# Design review: a nanobody against an Actinomycetes CHAP domain

The binder covers a surface of the target made of one face of a helix, the loops around it and a short piece of strand. The helix presents aromatic and aliphatic side chains alongside a lysine and an arginine, so the site mixes nonpolar patches with positive charge. The target is a CHAP domain-containing protein from Actinomycetes, possibly one domain of a longer chain, and the binder is a 116-residue nanobody.

Target sequence: MQVASPGDGTAQGAIEWFQARIGDTSYQGLCEKAVENAWGTTGVWPSAIAHWKGAVRAGKAHTDGSTPPKGAFVYWDISRYGHVGIADGKGGFYATSVNGAIGHANSLSYFDNYLGWSDPQVPAS

Starting nanobody: EVQLQASGGGLVQAGGSLRLSCAASRSISDLLAMGWYRQAPGKQRELVASIDDEGETYYPDSVKGRFAISRDNAENTVYLQMNSLKPEDTAVYYCNTWLTLREQFWGQGTQVTVSS

Co-folded model of the target and the binder:
Amino acid sequence: MQVASPGDGTAQGAIEWFQARIGDTSYQGLCEKAVENAWGTTGVWPSAIAHWKGAVRAGKAHTDGSTPPKGAFVYWDISRYGHVGIADGKGGFYATSVNGAIGHANSLSYFDNYLGWSDPQVPAS
Amino acid sequence: EVQLQASGGGLVQAGGSLRLSCAASRSISDLLAMGWYRQAPGKQRELVASIDDEGETYYPDSVKGRFAISRDNAENTVYLQMNSLKPEDTAVYYCNTWLTLREQFWGQGTQVTVSS
């Protein structure tokens, strides 16, 4: 079995990318960049809202209240640019701005105005 | 709330064309996105075309180059032009829309049957 590594293009790699950076403040204001880097890419979407709209257009957005699978993108409408994180598969997530840094939260209700989730994958337009 | 009315389905021979229409109960210029999905018996519903409020379109590989989505804001209608139809395109076709970032609405289906 292949061992996942951070940013290797897998869901487990995305989780490990965030876990290695708990407390890192250098991604504040750059939530979309963080989730893209966690999945091993960069520069695909200019913002979390743009990423969400891309998932909507591609038929990959889910608003049915289901638990996001591990590595899925989870989104909130809480700023002009939105917010996005990576689901842990257990109802929580990793994101920027969790106590002012990259962090983990146990519930999607940590941030207001949850939109839903989109399929775990290397981000693509 | 948005009500959607899909129409234009029917029986067509392989290689033929059909145009589906989806009329909305409100101005489509107010909608974030509109799309067409299809569901064949025993299969999951799948997206076949979408268009967003900026005119950006998306097609899966199975229909790219054969299907085209367009909108007519004056008629509050979105169209799906389906060309070079194959028997595997046989399905019930549904239109949907996103009113907000999280609210979506679905129309009733229209049957498309492509005979060999």

Every structure and outcome here comes from computational prediction, and none from an assay. Numbering runs sequentially along each chain, without an antibody scheme. Mutations are always in the binder, and each variant is made from and compared with the incumbent, the best design so far.

In the starting model, the binder's CDR2 gathers around target Arg57, and its framework residue Leu47 rests on target Ala58 and Gly59. CDR3 reaches across target Trp52 and Val56 toward Asp77 and Leu115.

Variant 1. The mutations are Ala33 to Pro, Ser50 to Asp and Tyr58 to Leu. Ala33 grazes target Val56, Ser50 lies against target Arg57 and hydrogen-bonds to its backbone, and Tyr58 covers target Arg57 and Ala58. The result is a large predicted loss, and the starting design stays. The model cannot place this variant reliably, so there are no new contacts to read. Proline may distort CDR1, aspartate may be a poor partner for the target backbone, or leucine may cover too little of what the ring did.

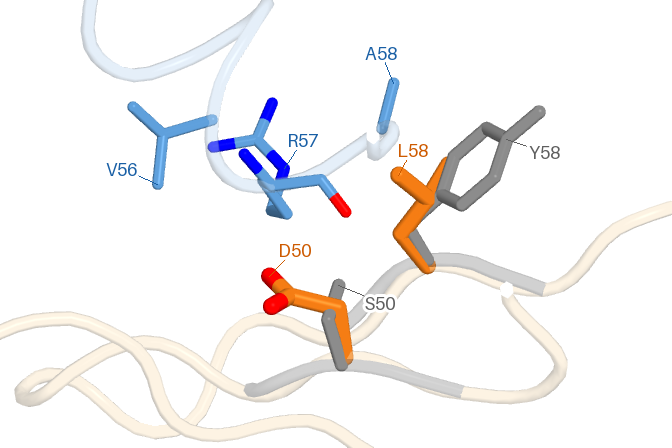
Tyr58 to Leu and Ser50 to Asp are laid onto the earlier design's pose near target Val56, Arg57 and Ala58, with old side chains in gray, new ones in orange and target residues in blue. The close-ups each come from a single predicted structure, whose polar contacts are dashed; the text follows the consensus of the predictions, so the two can differ.

Variant 2. Glu56, which lies against target Arg57, becomes Trp, and Arg102, which rests on target Leu115, becomes Met. Computed binding goes down, and neither mutation is kept. Trp56 still meets target Arg57, while Met102 leaves target Leu115 and makes a backbone hydrogen bond with target Thr63. Binder Leu47 also slips off target Gly59. The shifted CDR3 contact could be the cost, as could the bulk of the indole.

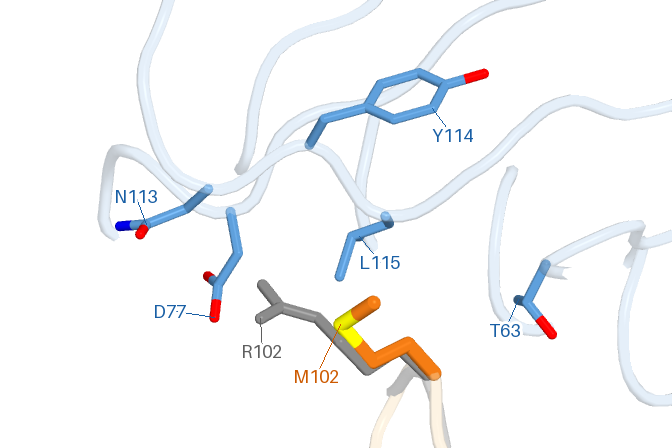
Arg102 to Met is shown with target Thr63, Asp77, Asn113, Tyr114 and Leu115.

Variant 3. Ala33, at the fringe of target Val56, changes to Val, and Glu56, alongside target Arg57, changes to Ile. Predicted binding is stronger, and this variant becomes the incumbent. Val33 now packs against target Val56, and Ile56 keeps the contact with target Arg57. Elsewhere, binder Asp52 and Asp53 engage target Lys53, the latter through a salt bridge, and binder Leu101 trades that lysine for target Ile49. Valine plausibly fills a nonpolar gap that alanine leaves open, though isoleucine against the aliphatic stem of the arginine may contribute as well.

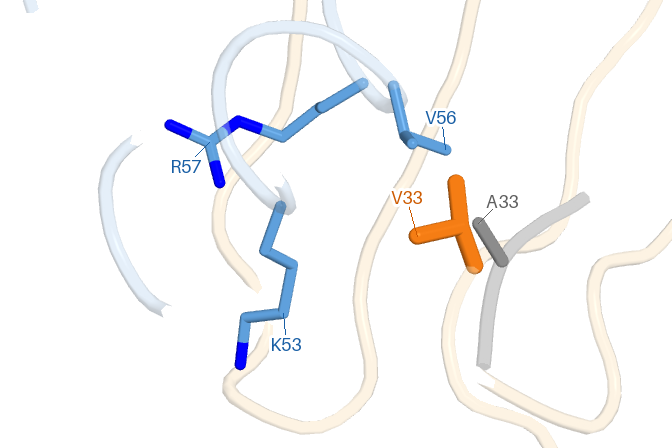
Ala33 to Val is shown with target Lys53, Val56 and Arg57.

Variant 4. The mutations are Asp53 to Glu and Ile56 to Trp. Asp53 forms the salt bridge with target Lys53, and Ile56 sits against target Arg57. The pair is predicted to be deleterious and is dropped. Glu53 keeps the charge but hardly reaches the lysine, which binder Asp52 also leaves, while Trp56 stays on the arginine. Both variants carrying Trp56 fare worse, which suggests that a large ring suits this position poorly, although it never appears alone.

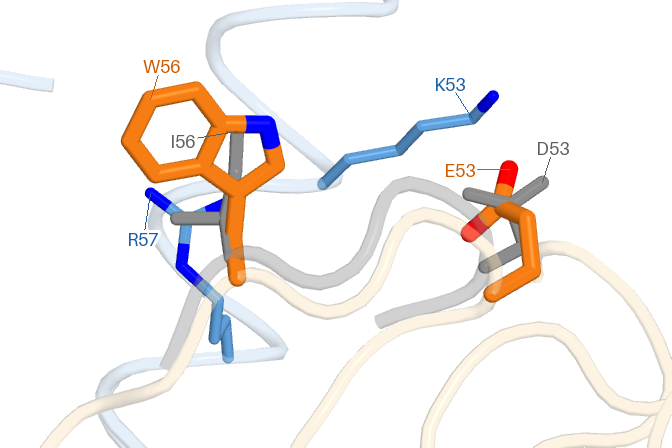
Ile56 to Trp and Asp53 to Glu are shown with target Lys53 and Arg57.

Variant 5. Asp52 goes to Ser and Leu101 to Ile. Asp52 touches target Lys53 and forms a salt bridge with target Arg57. Leu101 lies among target Ile49, Trp52, Asp77 and Leu115, with a backbone hydrogen bond to the tryptophan. This gives a predicted loss, so the incumbent stands. Ile101 keeps most of those contacts, exchanging target Ile49 for Lys53, but Ser52 only brushes the arginine. Binder Ser50 no longer packs there either, and binder Asp53 loses its salt bridge. A general loosening of CDR2 around the target's basic side chains seems the likelier cause.

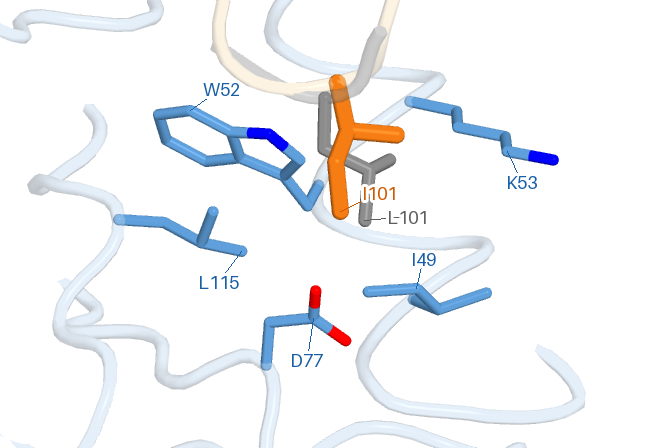
Leu101 to Ile is shown with target Ile49, Trp52, Lys53, Asp77 and Leu115.

Variant 6. The mutations are Thr57 to Ile, Trp98 to Val and Thr100 to Gly. Thr57 grazes target Arg57, Trp98 spans target Trp52, Val56 and Thr63, and Thr100 has no lasting contact. The combination is predicted to be neutral and is not carried forward. Val98 retains only target Val56, while positions 57 and 100 stay peripheral. Binder Leu32 gains target Val56, binder Val33 gains target Arg57, and binder Tyr58 reaches target Pro123. These additions may offset the missing indole and a hydrogen bond lost between binder Arg102 and target Asn113.

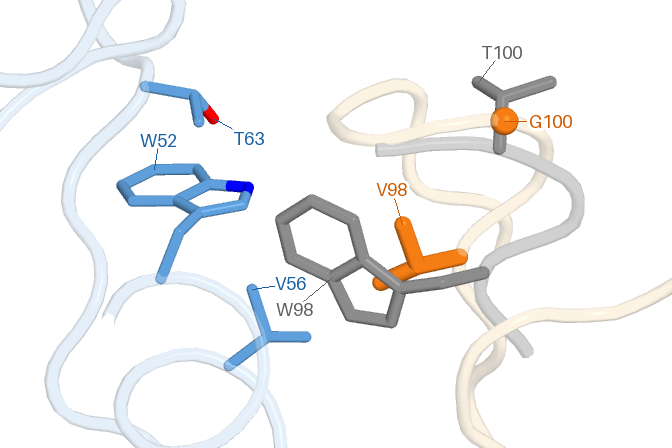
Trp98 to Val and Thr100 to Gly are shown with target Trp52, Val56 and Thr63.

Variant 7. Ser50, hydrogen-bonded to the backbone of target Arg57, becomes Lys, and Trp98, lying over target Trp52, Val56 and Thr63, becomes Leu. Computed binding falls sharply, and the variant is discarded. No dependable pose emerges. A long, positive side chain beside the target's arginine could bring both crowding and repulsion. Leu98 may also fit badly, but reduced size alone is a weak explanation, since the smaller valine is tolerated in variant 6.

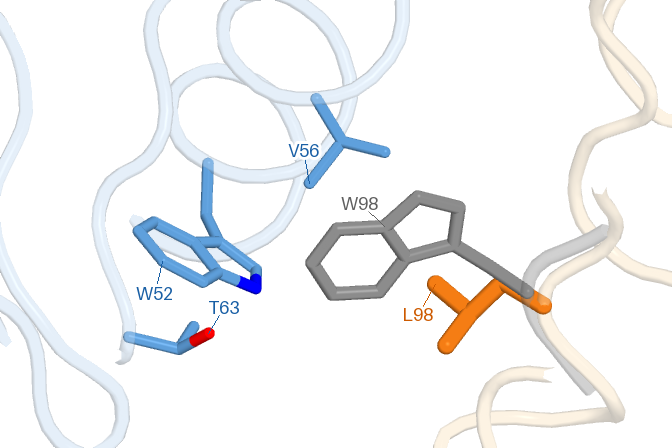
Trp98 to Leu is laid onto the earlier design's pose beside target Trp52, Val56 and Thr63.

Variant 8. In CDR1, Leu31 and Leu32 both change to Phe. Leu31 has no regular partner on the target, and Leu32 rests on target Lys53. The outcome is a predicted gain, making this the new incumbent. Phe32 keeps the lysine and extends to target Trp52 and Val56, whereas Phe31 remains out of contact. A broad ring against this nonpolar part of the helix is the natural explanation, although an indirect effect of Phe31 on the loop cannot be excluded.

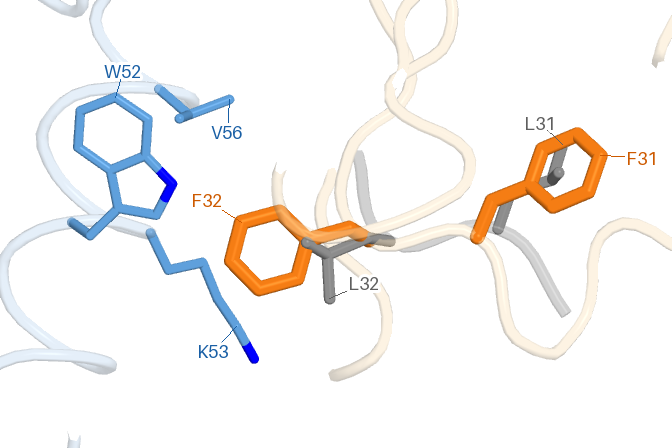
Leu32 to Phe and Leu31 to Phe are shown with target Trp52, Lys53 and Val56.

Variant 9. The mutations are Asp52 to Thr and Leu101 to Lys. Asp52 touches target Lys53 and pairs with the charge of target Arg57. Leu101 contacts target Asp77 and Leu115 and makes its backbone hydrogen bond with target Trp52. Predicted binding is essentially unchanged, and the incumbent remains. Thr52 still packs on both basic residues, without the salt bridge. Lys101 keeps the hydrogen bond, exchanges target Leu115 for Ile49, and forms a salt bridge with target Asp77. One ion pair may compensate for the other, or packing at position 52 may matter more than charge.

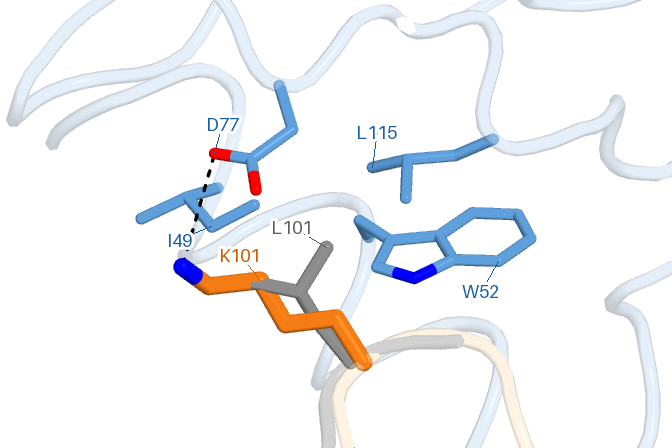
Leu101 to Lys is shown with target Ile49, Trp52, Asp77 and Leu115.

Variant 10. Val33, which packs against target Val56, goes to Gly, and Asp52, which engages target Lys53 and Arg57, goes to Ser. The pair is predicted to be strongly deleterious and is rejected. Neither new residue holds a contact with the target. Binder Phe32 also leaves target Trp52, and binder Asp53 loses its salt bridge. Trimming both side chains probably leaves the helix poorly supported, and the disengaged serine echoes variant 5.

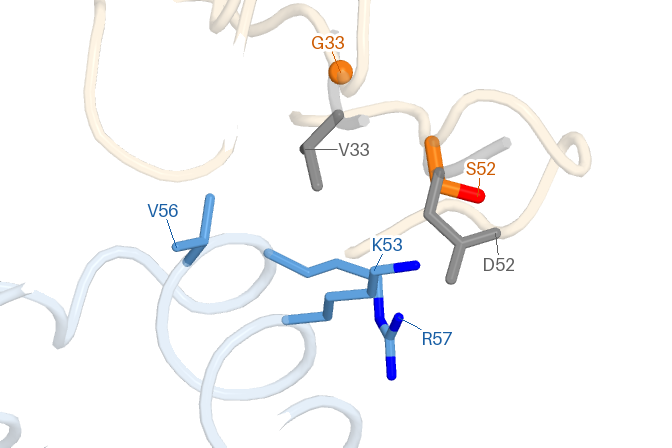
Asp52 to Ser and Val33 to Gly are shown with target Lys53, Val56 and Arg57.

Variant 11. Val33 returns to Ala and Ile56 to Glu, replacing the side chains that lie on target Val56 and Arg57, respectively. Predicted binding is much weaker, and the incumbent keeps both residues. Ala33 again only skims the valine, and Glu56 touches the arginine without forming a salt bridge. Binder Arg102 also loses its hydrogen bond to target Asn113. This reversal of variant 3 indicates that the pair still matters with the CDR1 phenylalanines present, but it does not separate the two positions.

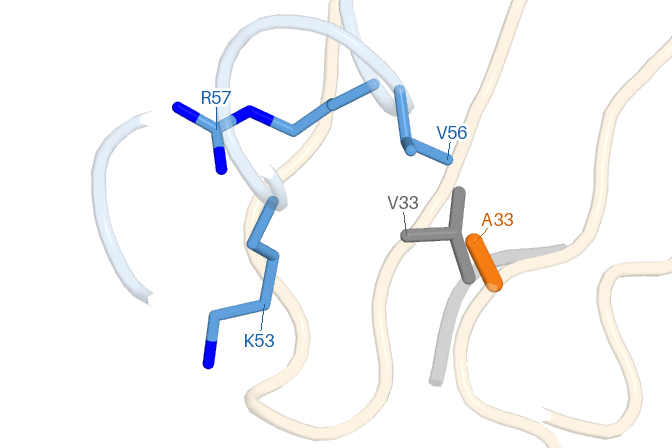
Val33 to Ala is shown with target Lys53, Val56 and Arg57.

Variant 12. Trp98 and Arg102 both become Leu. Trp98 covers target Trp52, Val56 and Thr63, while Arg102 rests on target Leu115 and hydrogen-bonds to the backbone of target Asn113 and Tyr114. A large predicted loss follows, and nothing is carried forward. As with the earlier Leu98 variant, the model finds no trustworthy arrangement of the complex. That recurrence casts suspicion on Leu98, but a leucine side chain at 102 also cannot donate hydrogen bonds as arginine does.

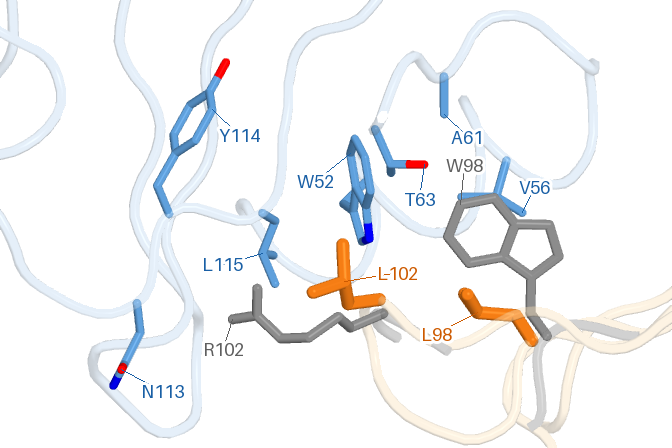
Arg102 to Leu and Trp98 to Leu are shown with target Trp52, Val56, Thr63, Asn113, Tyr114 and Leu115.

Variant 13. The mutations are Asp53 to Gly, Ile56 to Pro and Gln104 to His. Asp53 is paired with target Lys53, Ile56 lies on target Arg57, and Gln104 just reaches target Thr63. Computed binding goes up, and all three pass into the new incumbent. Gly53 gives up the salt bridge, Pro56 stays against the arginine, and His104 remains marginal. Binder Val33 adds target Arg57, while binder Trp98 lets go of target Thr63. The contacts do not readily explain the gain. Glycine and proline may favor a well-fitting CDR2 turn, and the salt bridge from position 53 appears dispensable in this setting.

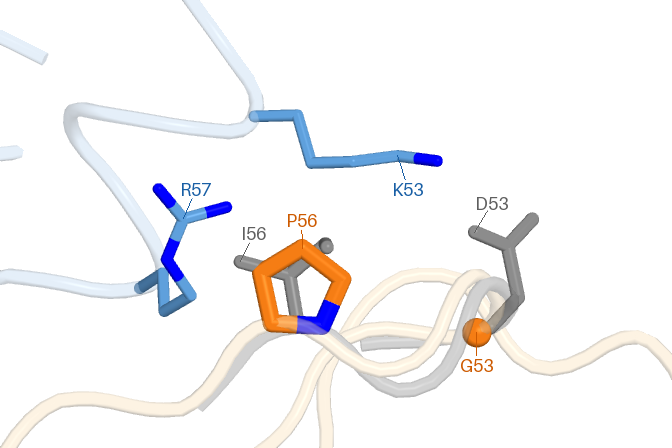
Ile56 to Pro and Asp53 to Gly are shown with target Lys53 and Arg57.

Variant 14. Leu101 changes to Val and Arg102 to Asn. Leu101 contacts target Ile49, Asp77 and Leu115, with its backbone bonded to target Trp52. Arg102 lies on target Leu115 and bonds to the backbone of target Asn113 and Tyr114. Predicted binding weakens, leaving the incumbent in place. Val101 preserves the leucine's contacts and also packs on the tryptophan. Asn102 still touches target Leu115 but makes neither hydrogen bond, so its shorter reach is the more likely problem.

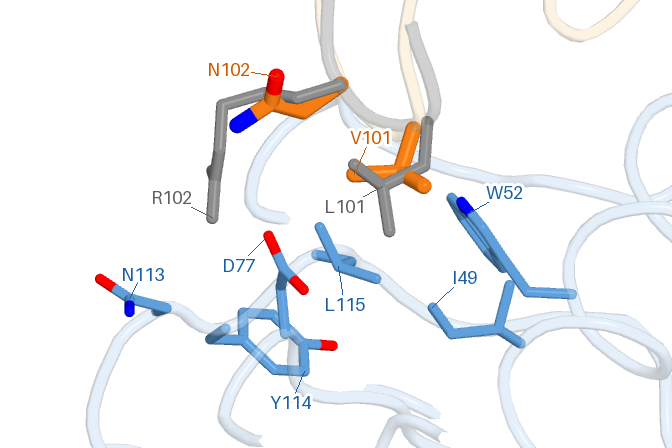
Leu101 to Val and Arg102 to Asn are shown with target Ile49, Trp52, Asp77, Asn113, Tyr114 and Leu115.

Variant 15. The mutations are Phe32 to Ser, Asp52 to Thr and Tyr58 to Arg. Phe32 sits on target Trp52 and Lys53, Asp52 engages target Lys53 and Arg57, and Tyr58 covers target Arg57 and Ala58. Computed binding drops steeply, and the variant is set aside. Its position on the target is too uncertain to interpret. Since Thr52 is tolerated in variant 9, suspicion falls mainly on the removal of the aromatic rings and on the positive charge introduced beside the target's arginine.

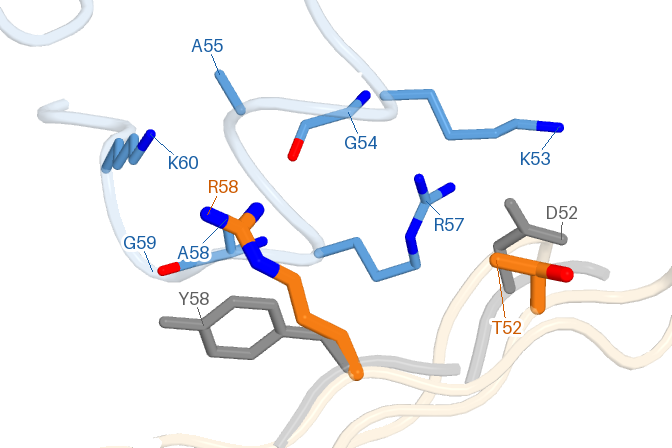
Tyr58 to Arg and Asp52 to Thr are laid onto the earlier design's pose near target Lys53, Arg57, Ala58 and Gly59.

Variant 16. Phe32, against target Trp52 and Lys53, becomes Val, and Tyr58, against target Arg57 and Ala58, becomes Ser. The predicted loss is large, and the incumbent is retained. Val32 keeps only the lysine and Ser58 only the arginine, while binder Asp52 leaves target Lys53. Added contacts from binder Trp98 and Leu101 do not make up the difference. The smaller side chains probably cover too little of the helix, though their separate shares are unknown.

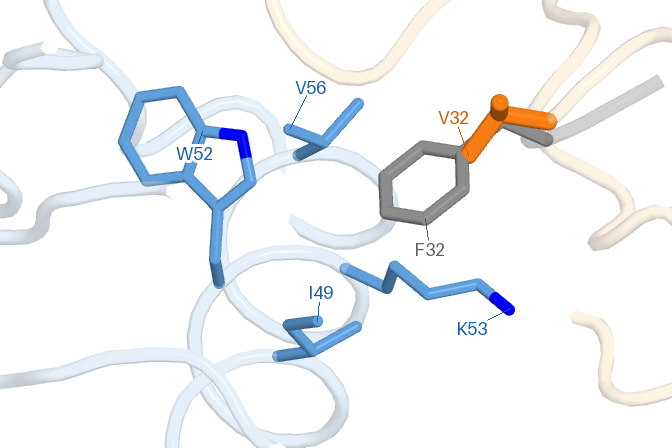
Phe32 to Val is shown with target Ile49, Trp52, Lys53 and Val56.

The best design overall is variant 13. It differs from the start by Leu31 to Phe, Leu32 to Phe, Ala33 to Val, Asp53 to Gly, Glu56 to Pro and Gln104 to His. Its predicted binding is much stronger than that of the starting nanobody, and its interface is modelled with confidence.

Final nanobody: EVQLQASGGGLVQAGGSLRLSCAASRSISDFFVMGWYRQAPGKQRELVASIDGEGPTYYPDSVKGRFAISRDNAENTVYLQMNSLKPEDTAVYYCNTWLTLREHFWGQGTQVTVSS

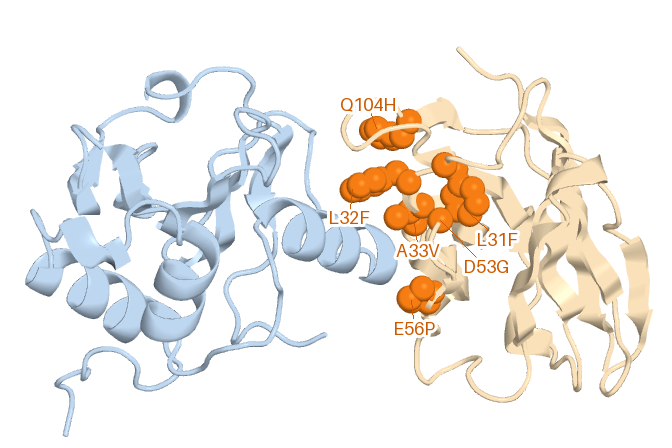
The final complex is shown with the target in pale blue, the binder in pale orange and the side chains that differ from the start as orange spheres.

The predictions favor a binder that covers the target's helix with close nonpolar packing. That means an aromatic ring at binder position 32 against target Trp52 and Lys53, and valine at 33 against target Val56. Binder Trp98 covers the same face, although valine there is neutral in one combination. Around target Arg57, the favored binder residues are a small hydrogen-bonding serine at 50, aspartate or possibly threonine at 52, a compact nonpolar proline or isoleucine at 56, and tyrosine at 58. Binder position 53 need not be acidic. In CDR3, the models favor leucine or perhaps lysine at 101, with its backbone bonded to target Trp52, and arginine at 102 to reach the backbone of target Asn113 and Tyr114.

The predictions argue against small residues at binder position 32, alanine, glycine or proline at 33, a charge at 50, serine at 52, tryptophan at 56 and leucine at 98. They also disfavor the tested replacements of binder Tyr58 and Arg102. Every variant carries several mutations, so these preferences are inferred from combinations.